# Recognition of a Strand and Helix by a Minibinder

A site made of a β-strand beside a helix poses a mixed chemical problem. The strand offers backbone hydrogen bonds with strict geometry, while the helix presents nonpolar and charged side chains, and a partner must accommodate both. Here the site belongs to a putative pterin-4-alpha-carbinolamine dehydratase, and the partner is a 92-residue minibinder.

Target sequence: MAKLSEPEILERMATAKGWEREGDMLIRSWQFPSFRRALEFVNQVAAVAEKYDHHPDIILSYRQVRLELSTHSDGGLTPTDFSFASEINVLPTDR

Starting binder: MKKIEVVKDGVTFTLEMVDGKPILTFQDGNLLIRLIYDDNDEDKALSIAIFKKLSNAPKAKPYAELAKIDLDELLKEISDEEDQEYVDILNQ

Predicted complex (target, then binder):
């Protein structure tokens, strides 16, 4: 697992819809109609994290979920971070 | 400051009241999960129940335990007496 170069990150950001880059992190937030729906999404994110052995920081505040992805062991963004973002993007959010 | 803290297998589980809101934090070195609940009775009960489930699990694996949570079943397991004990600690 090697961290991506700046040109490689730029290219992959074009396919990481809804995600923003902040330094060595990919960040995305979702809004849900209720706390329970946000927590259900967090449960699904946790399941993806276990499946891929890749664990984001998860911040649930009221009805908002914020995820922060990075590969700390490699000191930056890796292909795994972008693969994880793609898996999260296809999770059902019920509109 | 009112806080309940459990350390297990290098993971720190924290439940605290900050500005009237229950905040659950699970931290393992560089990883962080933070759940900030609404200030209402159901969310307070959920915060306590989730804290107990994750911190009392045989192994400290907060992502694995979060992935297993069934909210409807968890709400059925909530005990008013256990919840009040946690509420009393958090309000001291």
């Amino acid at each position: 697992m090697a961290k991506l170069s700046e040109p490689e990150i730029l290219e992959r950001m074009a396919t990481a819809k809804g995600w923003e880059r902040e330094g060595d992190m990919l960040i995305r937030s979702w809004q849900f109609p209720s706390f329970r729906r946000a927590l259900e999404f967090v449960n699904q994110v946790a399941a993806v994290a276990e499946k891929y052995d890749h664990h984001p920081d998860i911040i649930l505040s009221y009805r908002q979920v914020r995820l922060e992805l990075s590969t700390h062991s490699d000191g930056g963004l890796t292909p795994t971070d972008f693969s994880f973002a793609s898996e999260i993007n296809v999770l059902p959010t019920d509109r | 400051m009112k806080k309940i803290e459990v350390v297990k297998d290098g993971v720190t589980f924290t439940l605290e009241m900050v500005d009237g809101k229950p905040i659950l934090t699970f931290q393992d070195g560089n990883l962080l999960i933070r759940l900030i609940y609404d200030d209402n009775d159901e969310d307070k009960a959920l915060s306590i129940a989730i804290f107990k489930k994750l911190s009392n699990a045989p192994k400290a694996k907060p992502y694995a335990e979060l992935a297993k949570i069934d909210l409807d079943e968890l709400l059925k397991e909530i005990s008013d007496e256990e919840d009040q004990e946690y509420v009393d600690i958090l309000n001291q």

Nothing here is measured in a laboratory: structures and outcomes alike are computed predictions. Each round makes one mutation in the incumbent, the best binder so far, and only a mutation that improves on it is carried forward.

## 1. D to R at position 43

D43, in the binder's first helix, rests against target F35. If arginine is engineered in here, the target is predicted to find the binder an essentially unchanged partner. R43 also lies against F35, which suggests that this contact depends little on the sign of the charge.

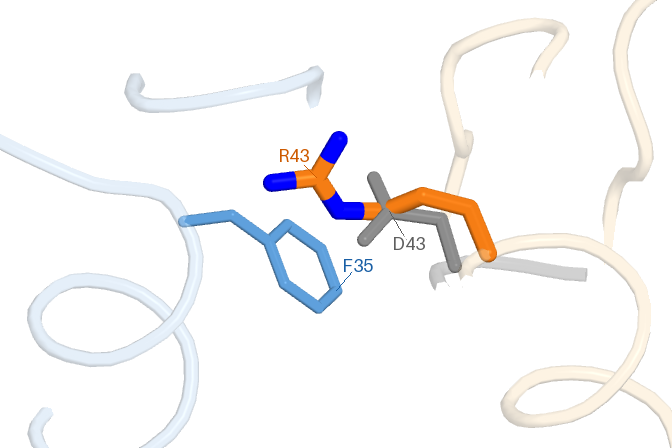
D to R at position 43 beside target F35, with the old side chain gray, the new one orange and target residues blue. Only one of the repeated predictions is pictured each time, with dashes for its possible hydrogen bonds; a bond that most other predictions lack is treated as absent in the text.

## 2. D to E at position 72

D72, in the binder's third helix, forms a salt bridge with target R36. Predicted affinity following the mutation turns out about the same. The longer glutamate makes no lasting contact with the target, so the bridge probably contributes little, as is common for ion pairs that compete with water.

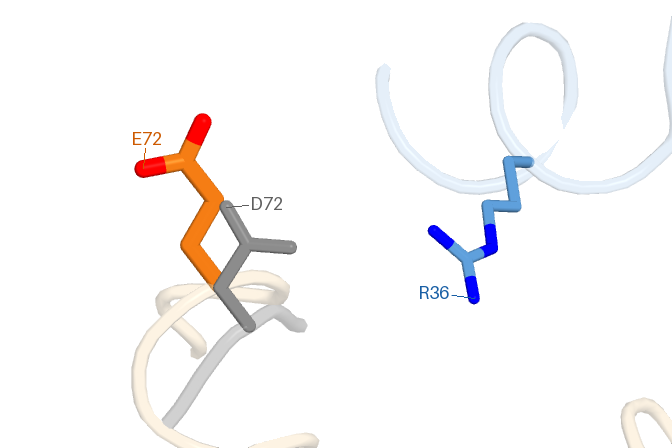
D to E at position 72, with target R36.

## 3. L to R at position 35

L35, on the binder's fourth strand, packs against target L60. Under this mutation, the modelled interface becomes far weaker. The variant cannot be placed reliably on the target, so its contacts are unknown. A likely cause is the cost of forcing a long, charged side chain into nonpolar surroundings.

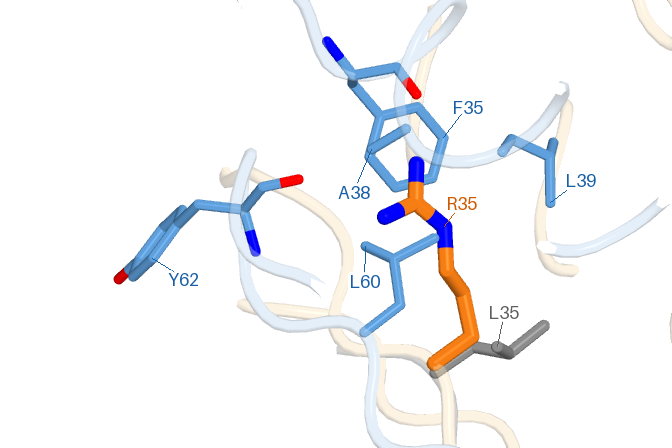
L to R at position 35, overlaid on the incumbent's pose, with target F35, A38, L39, L60 and Y62.

## 4. R to Y at position 34

R34, on the same binder strand, pairs its backbone with those of target I58 and L60. Relative to the incumbent, tyrosine is predicted to reduce binding.

Y34 only grazes L60, binder L32 loses its backbone bond to target I58, and binder I36 leaves target S61. Binder L66 gains packing against target V42 and A46. Loosened strand pairing probably accounts for the loss, though the contacts do not reveal why tyrosine loosens it.

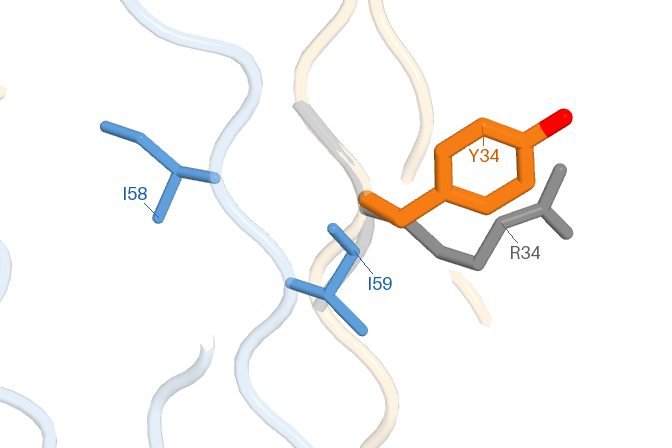
R to Y at position 34, with target I58 and I59.

## 5. K to F at position 21

K21, on the binder's third strand, lies against target Y62 and hydrogen-bonds to it. The phenylalanine variant is expected to bind no differently. F21 has no steady partner on the target; meanwhile binder L46 gains contact with target L39, and binder L31 loses target H55. The lysine's interaction appears dispensable.

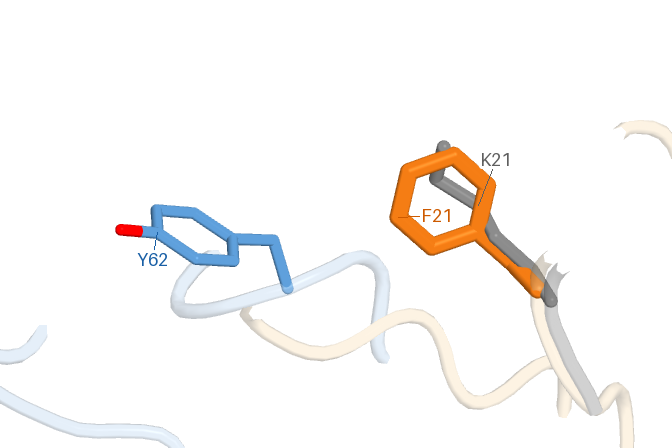
K to F at position 21, with target Y62.

## 6. N to D at position 30

N30, in a binder loop, touches target H72. The computed outcome is no real change in binding. D30 does not hold that contact, and binder L46 slips from target F35, suggesting that neither contact is decisive.

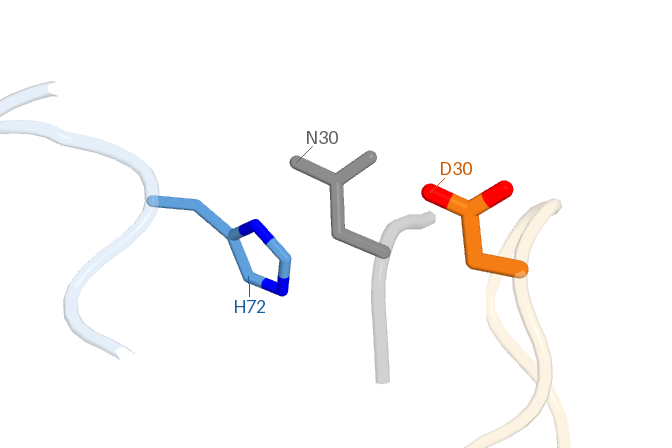
N to D at position 30, with target H72.

## 7. R to W at position 34

This round returns to binder R34 and its backbone bonds with target I58 and L60. With tryptophan installed, the target is expected to find an equally tight partner. W34 preserves the pairing and adds packing against target I59. An aromatic ring can therefore fit here, and the difference from tyrosine seems to lie in whether the strands stay paired.

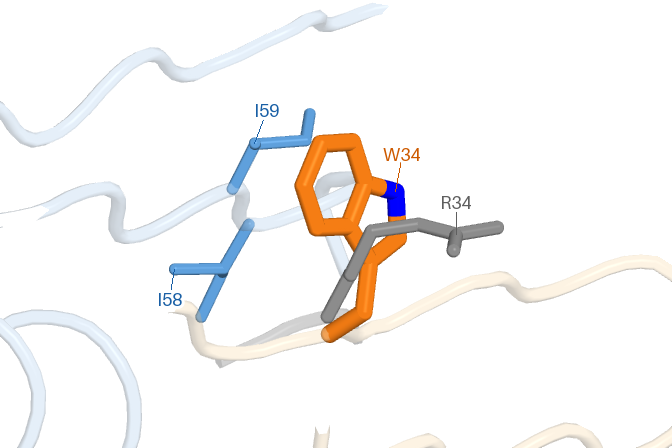
R to W at position 34, with target I58 and I59.

## 8. D to H at position 28

D28 sits in a binder loop and makes no persistent contact with the target. Computed affinity after the mutation turns out essentially unchanged. H28 is just as uninvolved, which probably explains why removing the negative charge matters so little.

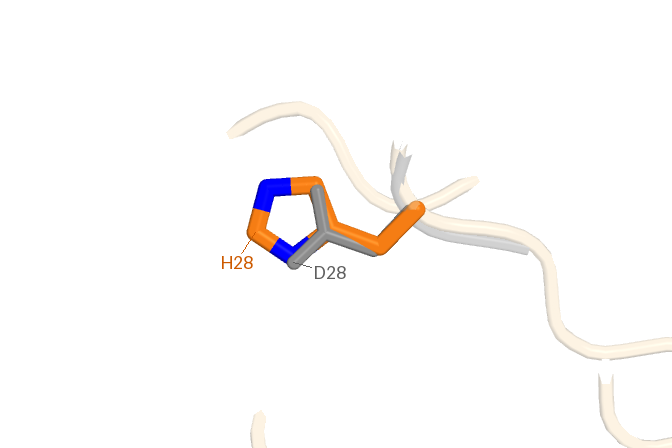
D to H at position 28, with no target residue near enough to draw.

## 9. L to N at position 31

L31, in the loop before the binder's fourth strand, leans on target H55. With asparagine, the predicted interface becomes stronger, and this variant becomes the incumbent.

N31 hydrogen-bonds to the backbone of H55, and the backbone of binder N30 gains a hydrogen bond to target H72. The amide seems to suit this polar stretch better than a hydrocarbon does, supplying a directional bond that may also settle the loop.

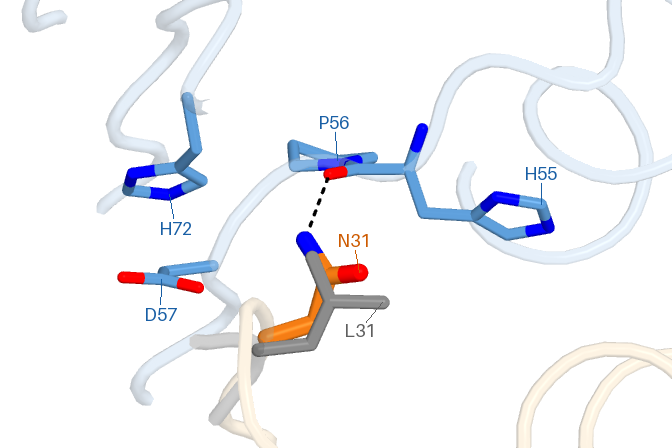
L to N at position 31, with target H55, P56, D57 and H72.

## 10. L to F at position 66

L66, in the binder's second helix, only brushes target V42, N43 and A46. What phenylalanine does to predicted binding is essentially nothing.

F66 packs against those residues and target L39, and the backbones of binder F66 and A67 hydrogen-bond to N43. Binder Y63, however, loses its packing on A46. The gains and the loss may offset each other, so a fuller contact surface need not be a better one.

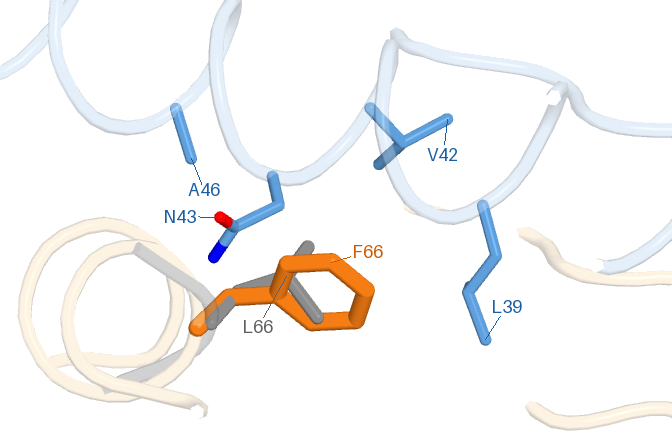
L to F at position 66, with target L39, V42, N43 and A46.

## 11. Y to G at position 37

Y37, in the loop after the binder's fourth strand, packs against target F35. The glycine variant is predicted to bind better, and G37 joins N31 in the incumbent.

G37 merely skims target F35 and Y62, but binder L35 now reaches target V42. Removing the ring may let the strand seat more closely, or glycine's backbone freedom may ease the turn at its end.

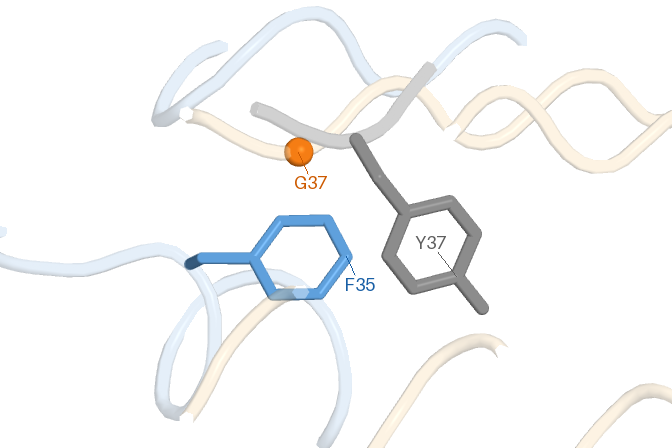
Y to G at position 37, with target F35.

## 12. L to F at position 46

In the incumbent, L46 of the first helix lies against target F35, R36 and L39. The modelled outcome of the mutation is no appreciable change in binding. F46 meets the same residues, so this patch apparently accepts either an aliphatic or an aromatic side chain.

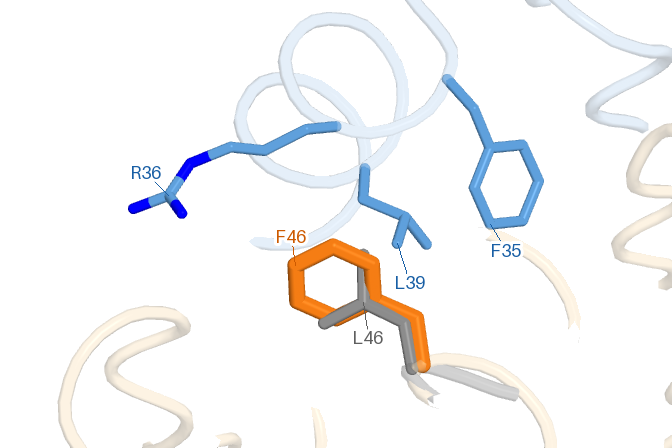
L to F at position 46, with target F35, R36 and L39.

## 13. R to P at position 34

Binder R34 still pairs through its backbone with target I58 and L60. If proline is placed here, the target is predicted to find a far looser partner.

P34 touches target I59 and keeps the bond to L60, but neither it nor binder L32 pairs with I58. Binder L35 and Y63 lose target V42 and A46, respectively. New hydrogen bonds, from binder N31 to target D57 and from the binder's L66 backbone to target N43, do not compensate. Proline has no backbone NH to donate and restricts the chain's shape, which probably breaks the pairing.

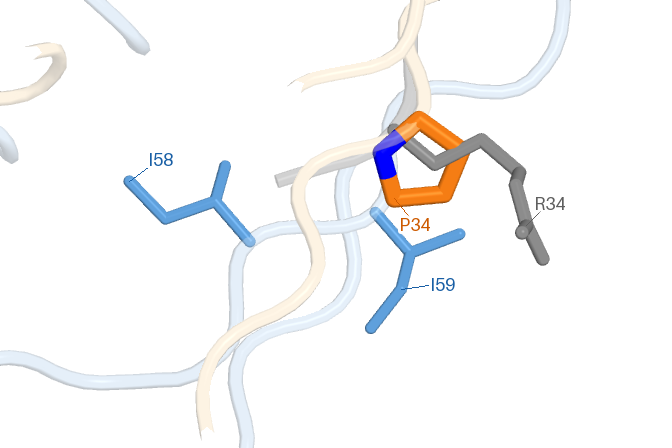
R to P at position 34, with target I58 and I59.

## 14. S to T at position 79

S79 occupies a binder loop with no regular target contact. Affinity following the mutation is computed to stay about level. T79 also stays clear of the target. A salt bridge appears between binder E42 and target R36, without evident benefit.

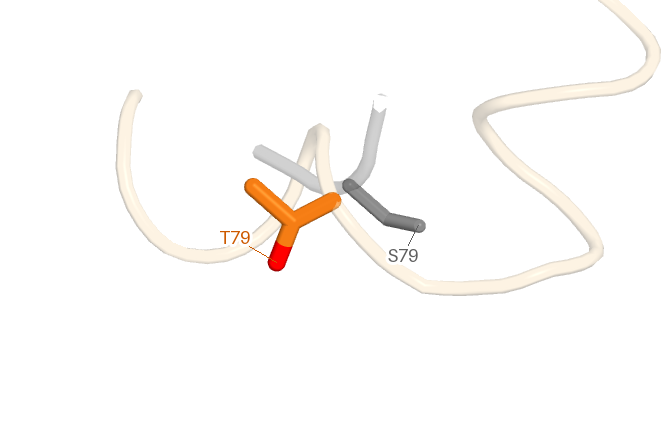
S to T at position 79, with no target residue near enough to draw.

## 15. L to E at position 32

L32, on the binder's fourth strand, uses its backbone to hydrogen-bond with target D57 and I58. Under this mutation, the modelled interface becomes neither stronger nor weaker. E32 keeps those bonds, and binder N31 adds one to D57. This position seems to work through its main chain, which would explain its tolerance of a charge.

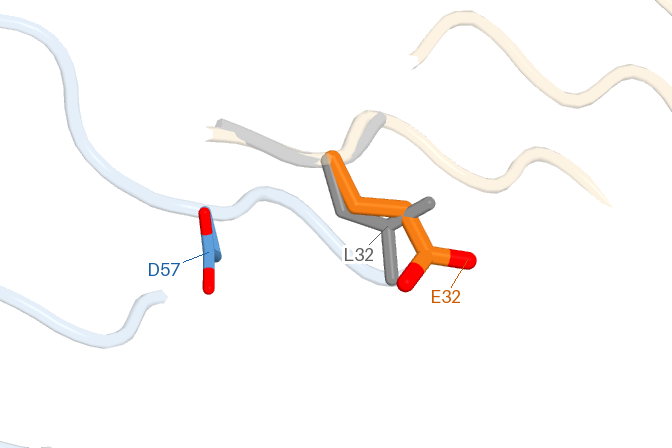
L to E at position 32, with target D57.

## 16. D to S at position 72

Binder D72 retains its salt bridge to target R36 in the incumbent. Serine is predicted to do almost nothing to binding. S72 replaces the ion pair with a hydrogen bond to R36. Together with the glutamate variant, this suggests that the bridge is optional.

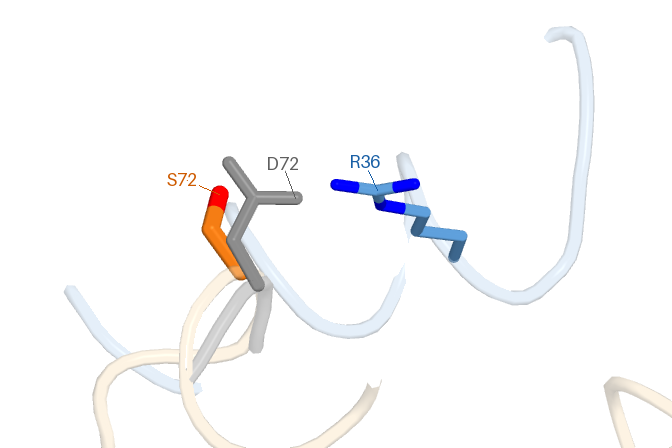
D to S at position 72, with target R36.

## 17. D to L at position 83

D83, in the binder's fourth helix, has no stable contact with the target. The leucine variant is computed to bind better, and L83 joins N31 and G37 in the incumbent.

L83 does not engage the target either. Binder L71 loses contact with target E40, and binder E42 bridges to target R36, although that same bridge brings no gain in round 14. The contacts leave the result unexplained; leucine's greater helix propensity might steady the binder's own fold.

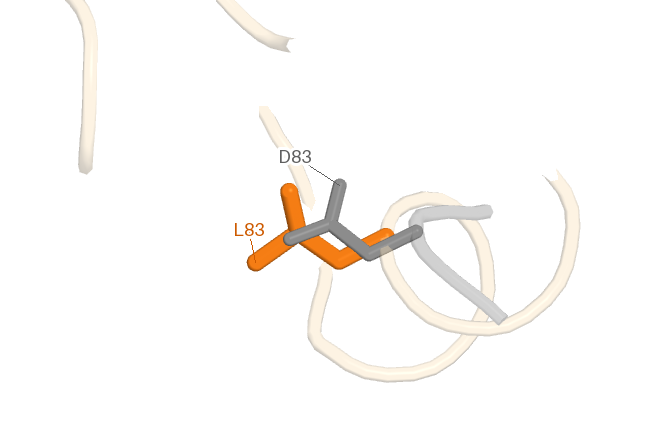
D to L at position 83, with no target residue near enough to draw.

## 18. G to D at position 37

Binder G37 makes only glancing contact with target F35 and Y62. The predicted outcome of aspartate is a loss of binding, so glycine stays.

D37 packs against F35, while binder L35 loses target V42 and binder L46 loses target F35 and R36. The backbone of binder L66 gains a hydrogen bond to target N43. Tyrosine and aspartate differ greatly, yet both fare worse than glycine, suggesting that bulk or reduced flexibility here compromises the neighboring packing.

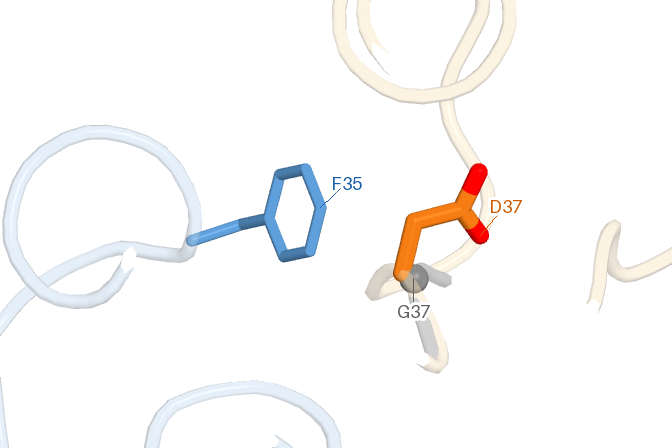
G to D at position 37, with target F35.

## What the target asks of a binder

The best design carries L to N at position 31, Y to G at position 37 and D to L at position 83. It ranks far above the start in predicted binding, and its interface is modelled with confidence.

Final binder: MKKIEVVKDGVTFTLEMVDGKPILTFQDGNNLIRLIGDDNDEDKALSIAIFKKLSNAPKAKPYAELAKIDLDELLKEISDEELQEYVDILNQ

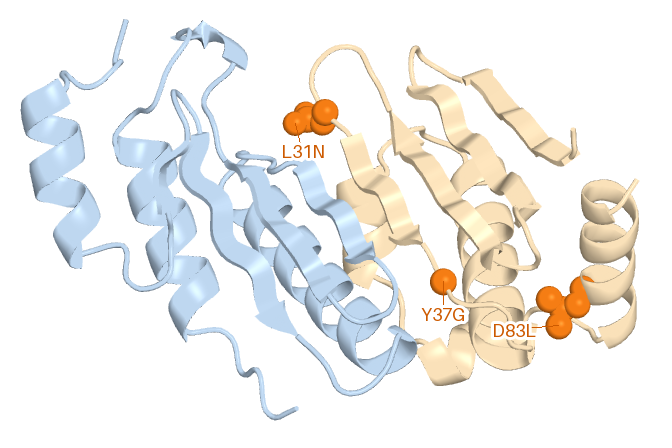
The whole final complex, with the target pale blue, the binder pale orange and side chains that differ from the start as orange spheres.

The predictions favor an intact strand pairing, with the backbones of binder L32, R34 and I36 bonded to target I58, L60 and Y62. Side chains can vary where the pairing survives: position 32 accepts glutamate and position 34 tryptophan. Position 35 appears to need a nonpolar side chain such as leucine, which meets target L39, V42 and L60. Flanking the strand, the preferences are asparagine at 31, bonding to the backbone of target H55, and glycine at 37.

On the helical face, leucine or phenylalanine at binder position 46 covers target F35, R36 and L39. Binder I50, Y63, A67 and L71 extend the packing, though no round tests them. Leucine at 83 is favored without direct contact, whereas the side-chain contacts at binder positions 21, 30 and 72 appear expendable.

The predictions argue most strongly against arginine at binder position 35 and proline at 34, and also against tyrosine at 34 and tyrosine or aspartate at 37.